# Editing a minibinder against a DinB-like protein

A lone tryptophan stands out in this site on a DinB-like domain-containing protein from an Acidobacteriota bacterium. The rest of the site is mostly helical, mixing small and branched hydrophobic side chains with several arginines.

Target: MADAHAERIARMRRAYREAHDRLVARLREAPGDLVERTPAGGGWSAAQIGWHVATVDGMFAELVSGARPSQPLPHDFRERAWTDVVAEIPQKLEASGSSLPPPEITRDEALSALVASAQKLDAALEGLAEDRGSRFGVTHKAVGTVTLAQIGDWATAHTIRHNAQAKRVLGK

Starting binder, 70 residues: LEEIYKGSPEDRKKVMSFIDLLIDDYEEAKGIKLTEEQKEEARKEVLKSMYRGSSLGGFSILDKVRKKLQ

The two are predicted to dock like this:
């Protein structure tokens, strides 16, 4: 039987892949001109939403793989329950800095970015050792401190929320 | 649901809002409509998993609820 860490990682990778595939399908199946159009009330096009998700997942992949530095956690740090983490995520989390999409993003650029970032994050999660997953983490002002082992669930929740946003922008 | 979730009413609302997104996502992905009984059971089961665990749980919980209440 696979150990508890391996089972946790496998479940998280499956949930992430499912959420990712649904966002990709939404962007592929909608009319291309609608995917690229800025909504009448402002905000991001669906293509920009996809690019943003890909950029964030790329950063998550770098944190998990170690290509981007993460912070060591105190030896007595305890993972917060996911309900606590989700409750602290704002209903409308605003992007900033490098995760802000360019003003014009094509459907193909968004899809390409999503596929690439998902491959990287999936590979990073597969390689995440248990001790590193619990001993290192990241802090976000909206979410608080989470372990590297919790990043896959964060990515999944982030993808689900943005897919719902894309659905509203596209009207389906 | 109040029996299961012990945080503030405001935080519960945020958590439930996310769970409803997951349920909507599941319905769309499977091409189905869950009954209201199935949705209420799904909310309870996902919340239990999230409250007790460090994992989101994904679609497997919803698959079990769907089969249980078919």

The structures and binding effects described here all come from prediction, and none has been measured. Each mutant carries one edit and is compared with the incumbent, the best design so far. An edit is carried forward only when its mutant becomes the incumbent.

## Around the target's W82 helix

The first edit is D11->L, in binder helix 1, where the aspartate rests against target A87. Predicted binding is essentially unchanged. Leucine makes the same contact, so this spot appears not to require a charge. Elsewhere, binder S54 loses its hydrogen bond to target R8.

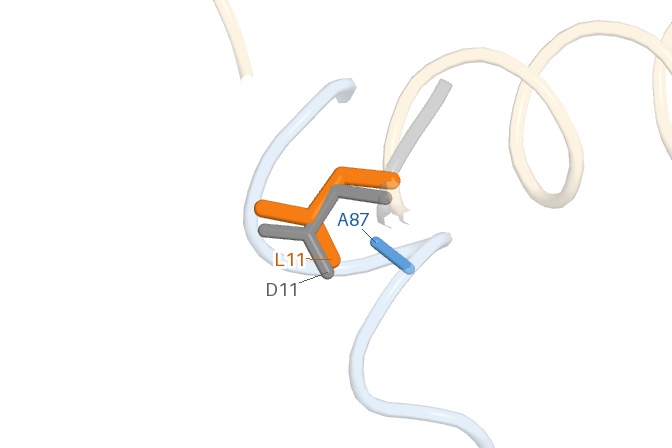
D11->L beside target A87, with the old side chain in gray, the new one in orange and target residues in blue. The close-ups each come from a single predicted structure, whose polar contacts are dashed; the discussion ignores those that don't recur across predictions.

G53->W puts a large ring in binder helix 2, where glycine only grazes target A81 and W82. By the model, the mutant is about as likely to bind as the incumbent. The ring merely brushes target R11, apparently finding no pocket to fill, and the bond from binder S54 to target R8 is again absent.

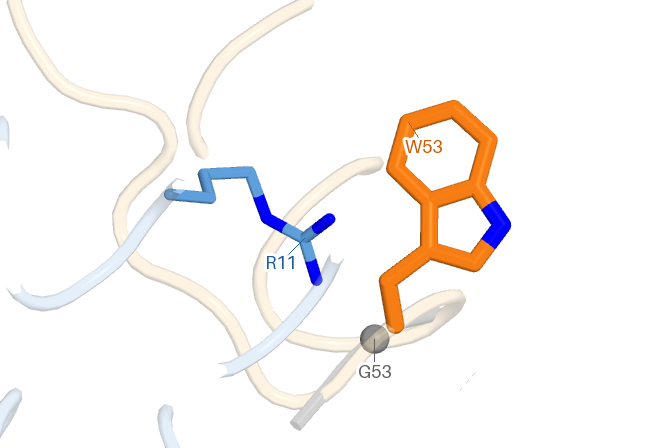
G53->W with target R11.

Binder Y51, also in helix 2, packs against target T83, and Y51->F removes its hydroxyl. Predicted binding holds level. Phenylalanine touches target A81 and T83 only lightly, while binder L56 gains contact with target A157. The hydroxyl seems dispensable.

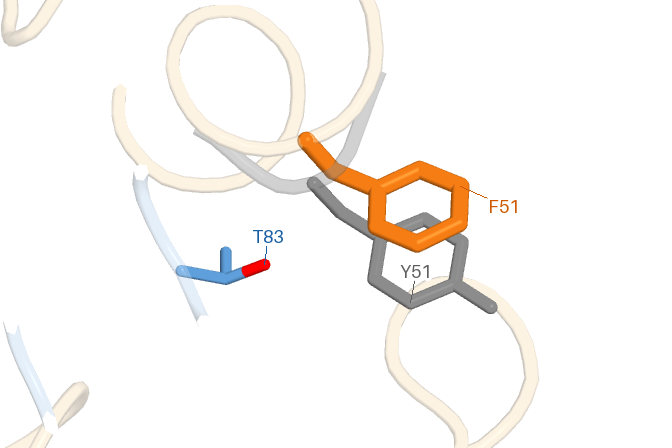
Y51->F beside target T83.

## Helices 1 and 3 along the polar edge

F59->L replaces a ring in binder helix 3 that lies against target E18 and R22. The mutant is predicted to bind about as tightly as the incumbent. Leucine keeps the E18 contact but not the one with R22. Binder helix 1 also trades contacts: K14 hydrogen-bonds to the target backbone, while F18 and L21 lose some packing. These changes may offset one another.

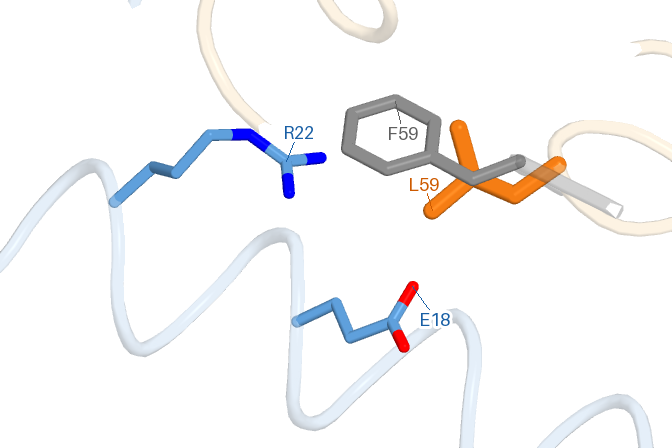
F59->L with target E18 and R22.

In binder helix 1, S17 skims target Q91. The edit S17->R makes no appreciable difference to predicted binding. Arginine finds no lasting partner, which suggests that the position lies outside the working interface.

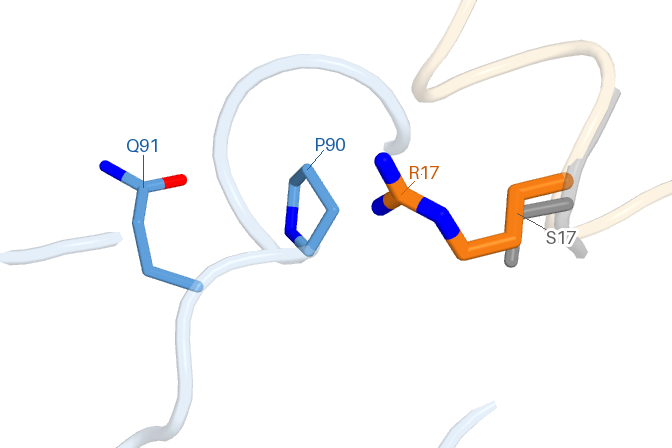
S17->R near target P90 and Q91.

E28->L replaces a glutamate in binder helix 1 that forms a salt bridge with target R26. This edit is predicted to impair binding. Leucine hardly reaches R26, and a new contact between binder L21 and target I160 does not compensate. The likely cost is the lost charge pair on this basic stretch of the target.

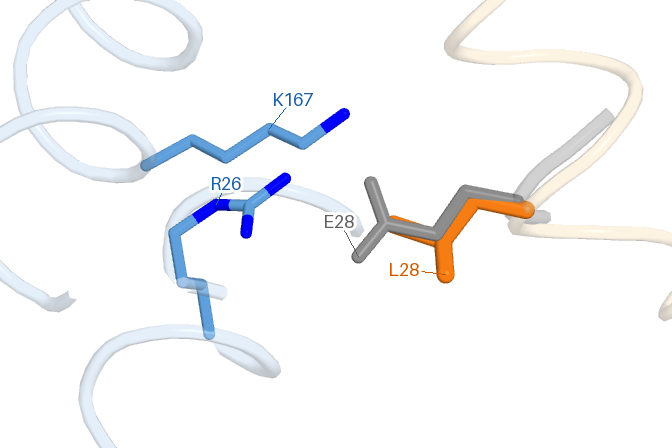
E28->L with target R26 and K167.

F59->I tries a branched side chain in place of the binder ring that meets target E18 and R22. Predicted binding stays about where it was. Like leucine, isoleucine packs on E18 alone, with a similar reshuffling along binder helix 1. An aliphatic side chain evidently can stand in for phenylalanine.

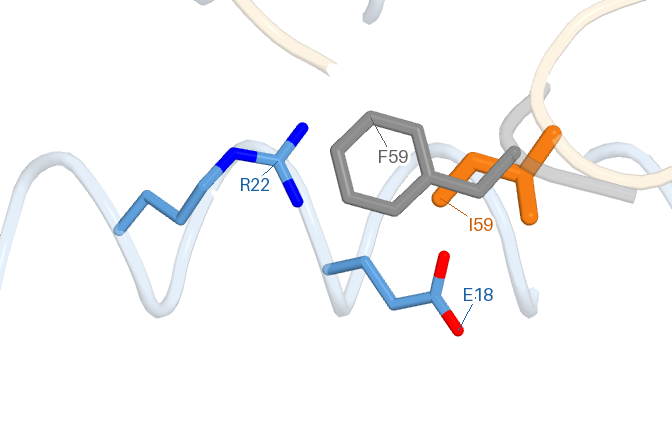
F59->I with target E18 and R22.

Binder A29, in helix 1, makes only glancing contact with target R22. With A29->E, the design is no more or less likely to bind, by the model. The contact remains marginal and no salt bridge forms, so an opposite charge nearby does not seem to be enough.

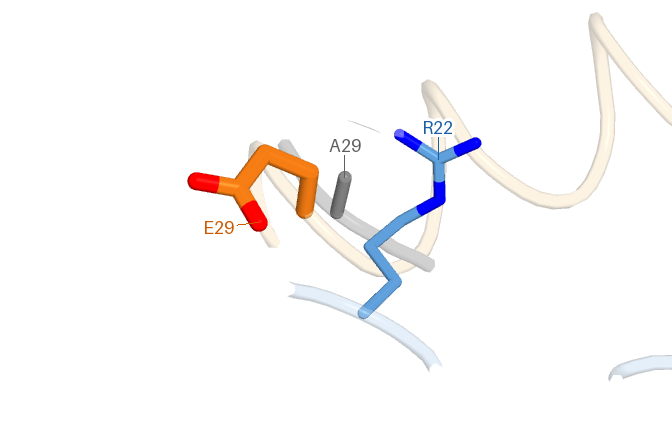
A29->E beside target R22.

F59->Y adds a hydroxyl to the binder ring lying on target E18 and R22. The mutant is predicted to bind more tightly and becomes the incumbent. Tyrosine packs on E18 and hydrogen-bonds to it through the binder's backbone. Binder L56 gains contact with target A157, while binder M50 leaves target V86 and binder S54 loses its bond to target R8.

Because the new bond comes from the backbone, the contacts give the hydroxyl no direct role. Tyrosine may instead seat helix 3 more favorably against this polar surface.

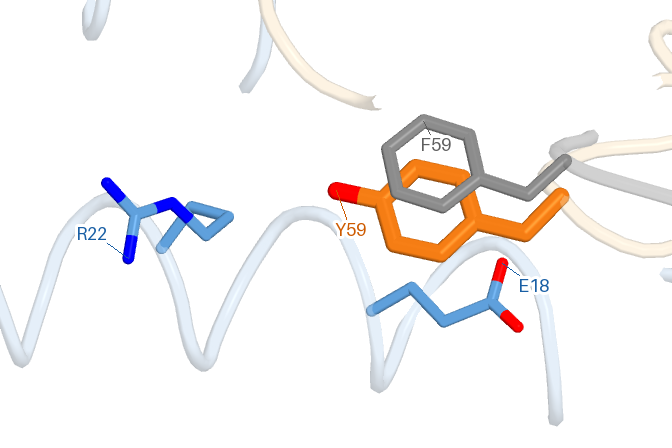
F59->Y with target E18 and R22.

## The hydrophobic face and the binder loop

L21->E introduces an acid in binder helix 1, where leucine packs against target R161 and A164. Predicted binding is weaker. Glutamate forms a salt bridge with R161 and still touches A164, but binder E28 loses a bridge to target R22 that it has in the incumbent. Partly burying a carboxylate probably costs more than the new pair returns. Arginine's long hydrocarbon stem can be a good partner for leucine.

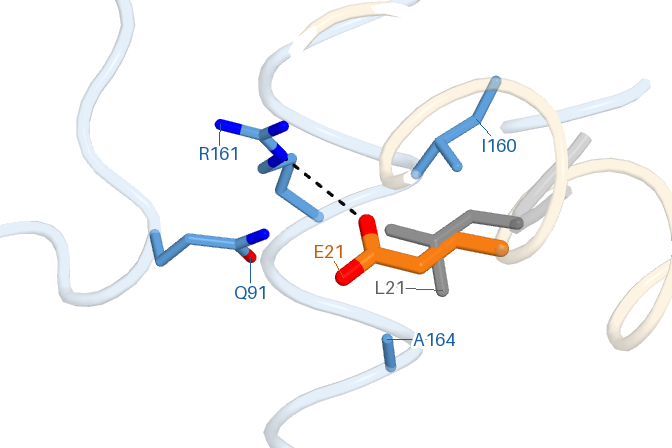
L21->E among target Q91, I160, R161 and A164.

Binder G57 sits in the loop before helix 3 and has no persistent contact with the target. G57->A leaves the design less likely to bind, by the model. Alanine makes no steady contact either. Binder F18 loses target I160, binder L21 loses target A164, and binder M50 gains contacts. The cause is probably indirect, perhaps a loop shape that glycine adopts more easily.

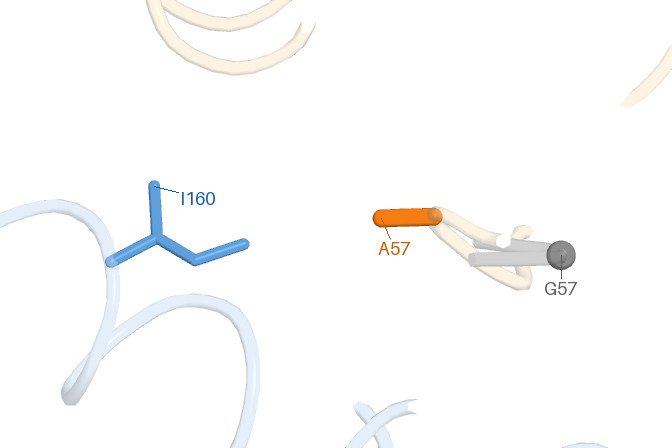
G57->A with target I160.

D11->S shortens the binder aspartate that packs on target A87 and lies near the like charge of target E88. The mutant is predicted to bind more weakly. Serine removes the charge but scarcely reaches A87. Since leucine kept that contact and was tolerated in the starting design, side-chain size may matter more here than charge.

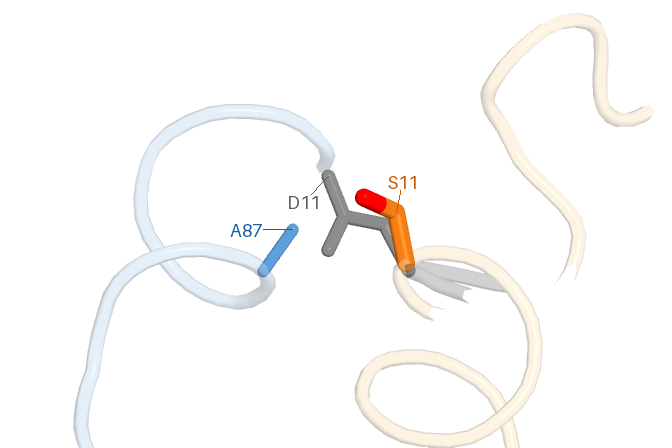
D11->S beside target A87.

In the incumbent, binder loop residue S54 hydrogen-bonds through its backbone to target W82. S54->A is predicted to impair binding. Alanine loses that bond and only brushes W82, and the bridge from binder E28 to target R22 disappears. Alanine has the same backbone groups, so the serine hydroxyl may help hold the loop in position.

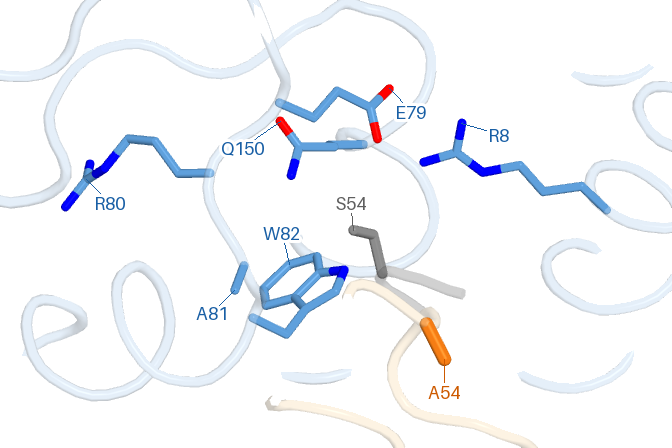
S54->A with target R8, E79, R80, A81, W82 and Q150.

L56->E changes the binder loop leucine that nestles against target D153, T156 and A157. Predicted binding is much weaker. Glutamate leaves that patch and lies against target R11, while binder S54 and S55 make new hydrogen bonds to target R11 and D153, respectively. The loop probably loses a hydrophobic anchor, and an acid would be unwelcome beside D153.

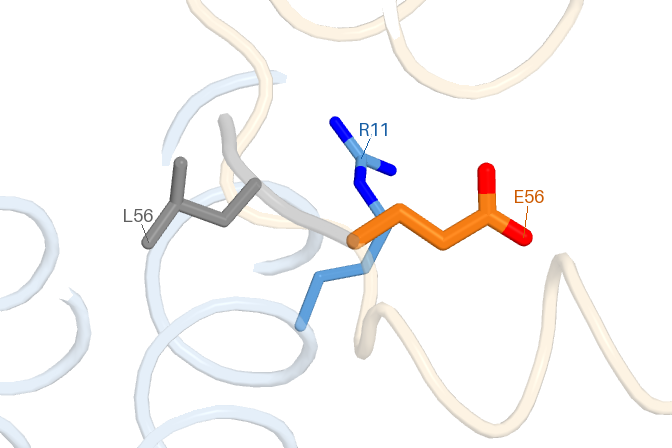
L56->E with target R11, the previous binder overlaid on the new pose.

Y59->Q replaces the binder tyrosine that packs on target E18 and bonds to it through the backbone. By the model, this mutant is less likely to bind. Glutamine keeps the packing but not the bond, and the contacts of binder helix 1 shift. Polarity alone thus seems unable to reproduce tyrosine's advantage, which none of the other side chains tried here shares.

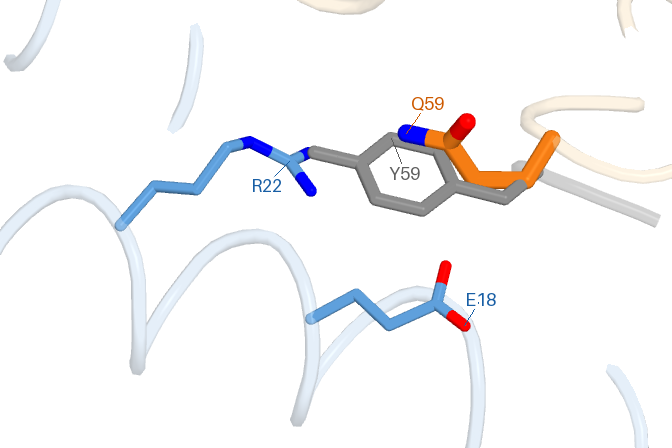
Y59->Q with target E18 and R22.

Binder V15, in helix 1, packs against target T83 and A87, and V15->T swaps one of its methyls for a hydroxyl. The edit is predicted to impair binding. Threonine hydrogen-bonds to the backbone of T83 but gives up the packing, and binder L21 loses contact with target R161. As at binder position 21, a new polar bond appears to be a poor trade for nonpolar contact.

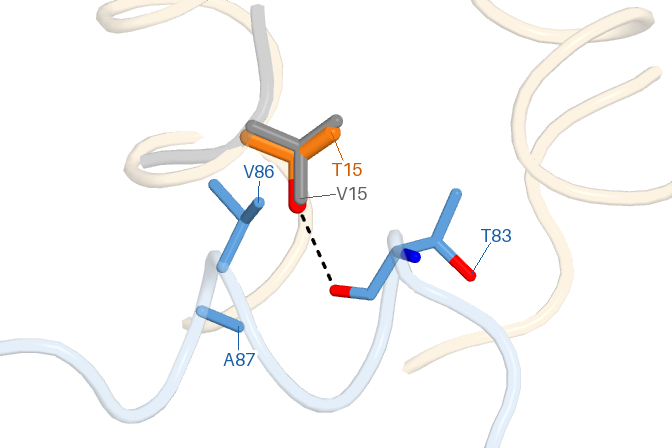
V15->T with target T83, V86 and A87.

## Helix 1 opposite the target's R22

D25->Q lengthens and neutralizes a side chain in binder helix 1 that packs against target R22. The mutant is predicted to bind much more tightly and takes over as the incumbent, retaining Y59. Glutamine still packs on R22 and now also on target I160 and N163, with hydrogen bonds to N163 and the backbone of I160. Binder A29 loses its packing on R22.

The extra methylene probably lets the residue span two target helices. Its amide can also donate a hydrogen bond to a backbone carbonyl, which a charged aspartate cannot.

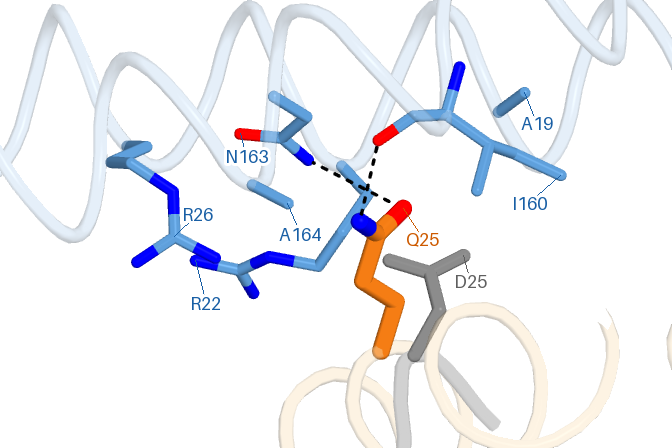
D25->Q among target A19, R22, R26, I160, N163 and A164.

A29->R places a long, basic side chain where the binder's alanine just grazes target R22. The design is far less likely to bind, by the model. No reliable pose emerges, so there are no new contacts to interpret. Repulsion from target R22 and R26, perhaps with crowding, is a plausible cause, and it fits the earlier tolerance of glutamate here.

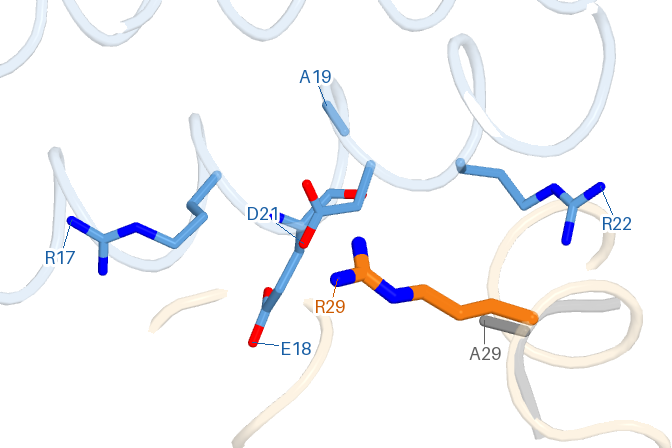
A29->R overlaid on the earlier design's pose, with target R17, E18, A19, D21 and R22.

## What this target wants

The best design overall carries F59->Y and D25->Q. It is predicted to bind much more tightly than the starting binder, and its interface is modelled with confidence.

Final binder: LEEIYKGSPEDRKKVMSFIDLLIDQYEEAKGIKLTEEQKEEARKEVLKSMYRGSSLGGYSILDKVRKKLQ

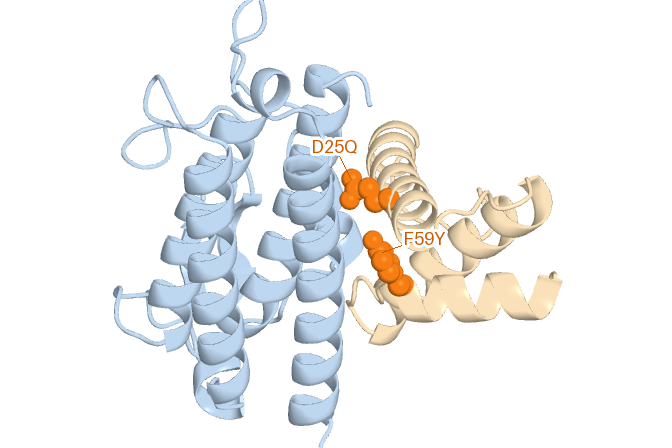
The final complex, with the target in pale blue, the binder in pale orange and the side chains that differ from the start as orange spheres.

The predictions favor a hydrophobic face on binder helix 1, with V15 against target T83 and A87, and L21 against target I160, R161 and A164. Between them, binder F18 covers target V86, A157, I160 and R161, while binder M50 in helix 2 meets target W82 and T83. Neither F18 nor M50 is edited, so their importance is inferred from contacts alone. The binder loop fares best with L56 against target T156 and with S54 and G57 intact.

Along the polar edge, the model prefers glutamine at binder position 25, reaching target I160 and N163, and tyrosine at 59, against target E18. It also favors glutamate at binder position 28, which in the final design pairs with target R22, R26 and K167. Binder position 11 appears to need enough bulk to reach target A87, and the edits tried at binder positions 17, 51 and 53 make little difference.

The predictions argue against polar replacements at binder positions 15, 21 and 56, even when these bring new hydrogen bonds or a salt bridge. They also disfavor removing the acid at binder position 28 and, strongly, placing arginine at 29 beside the target's own arginines.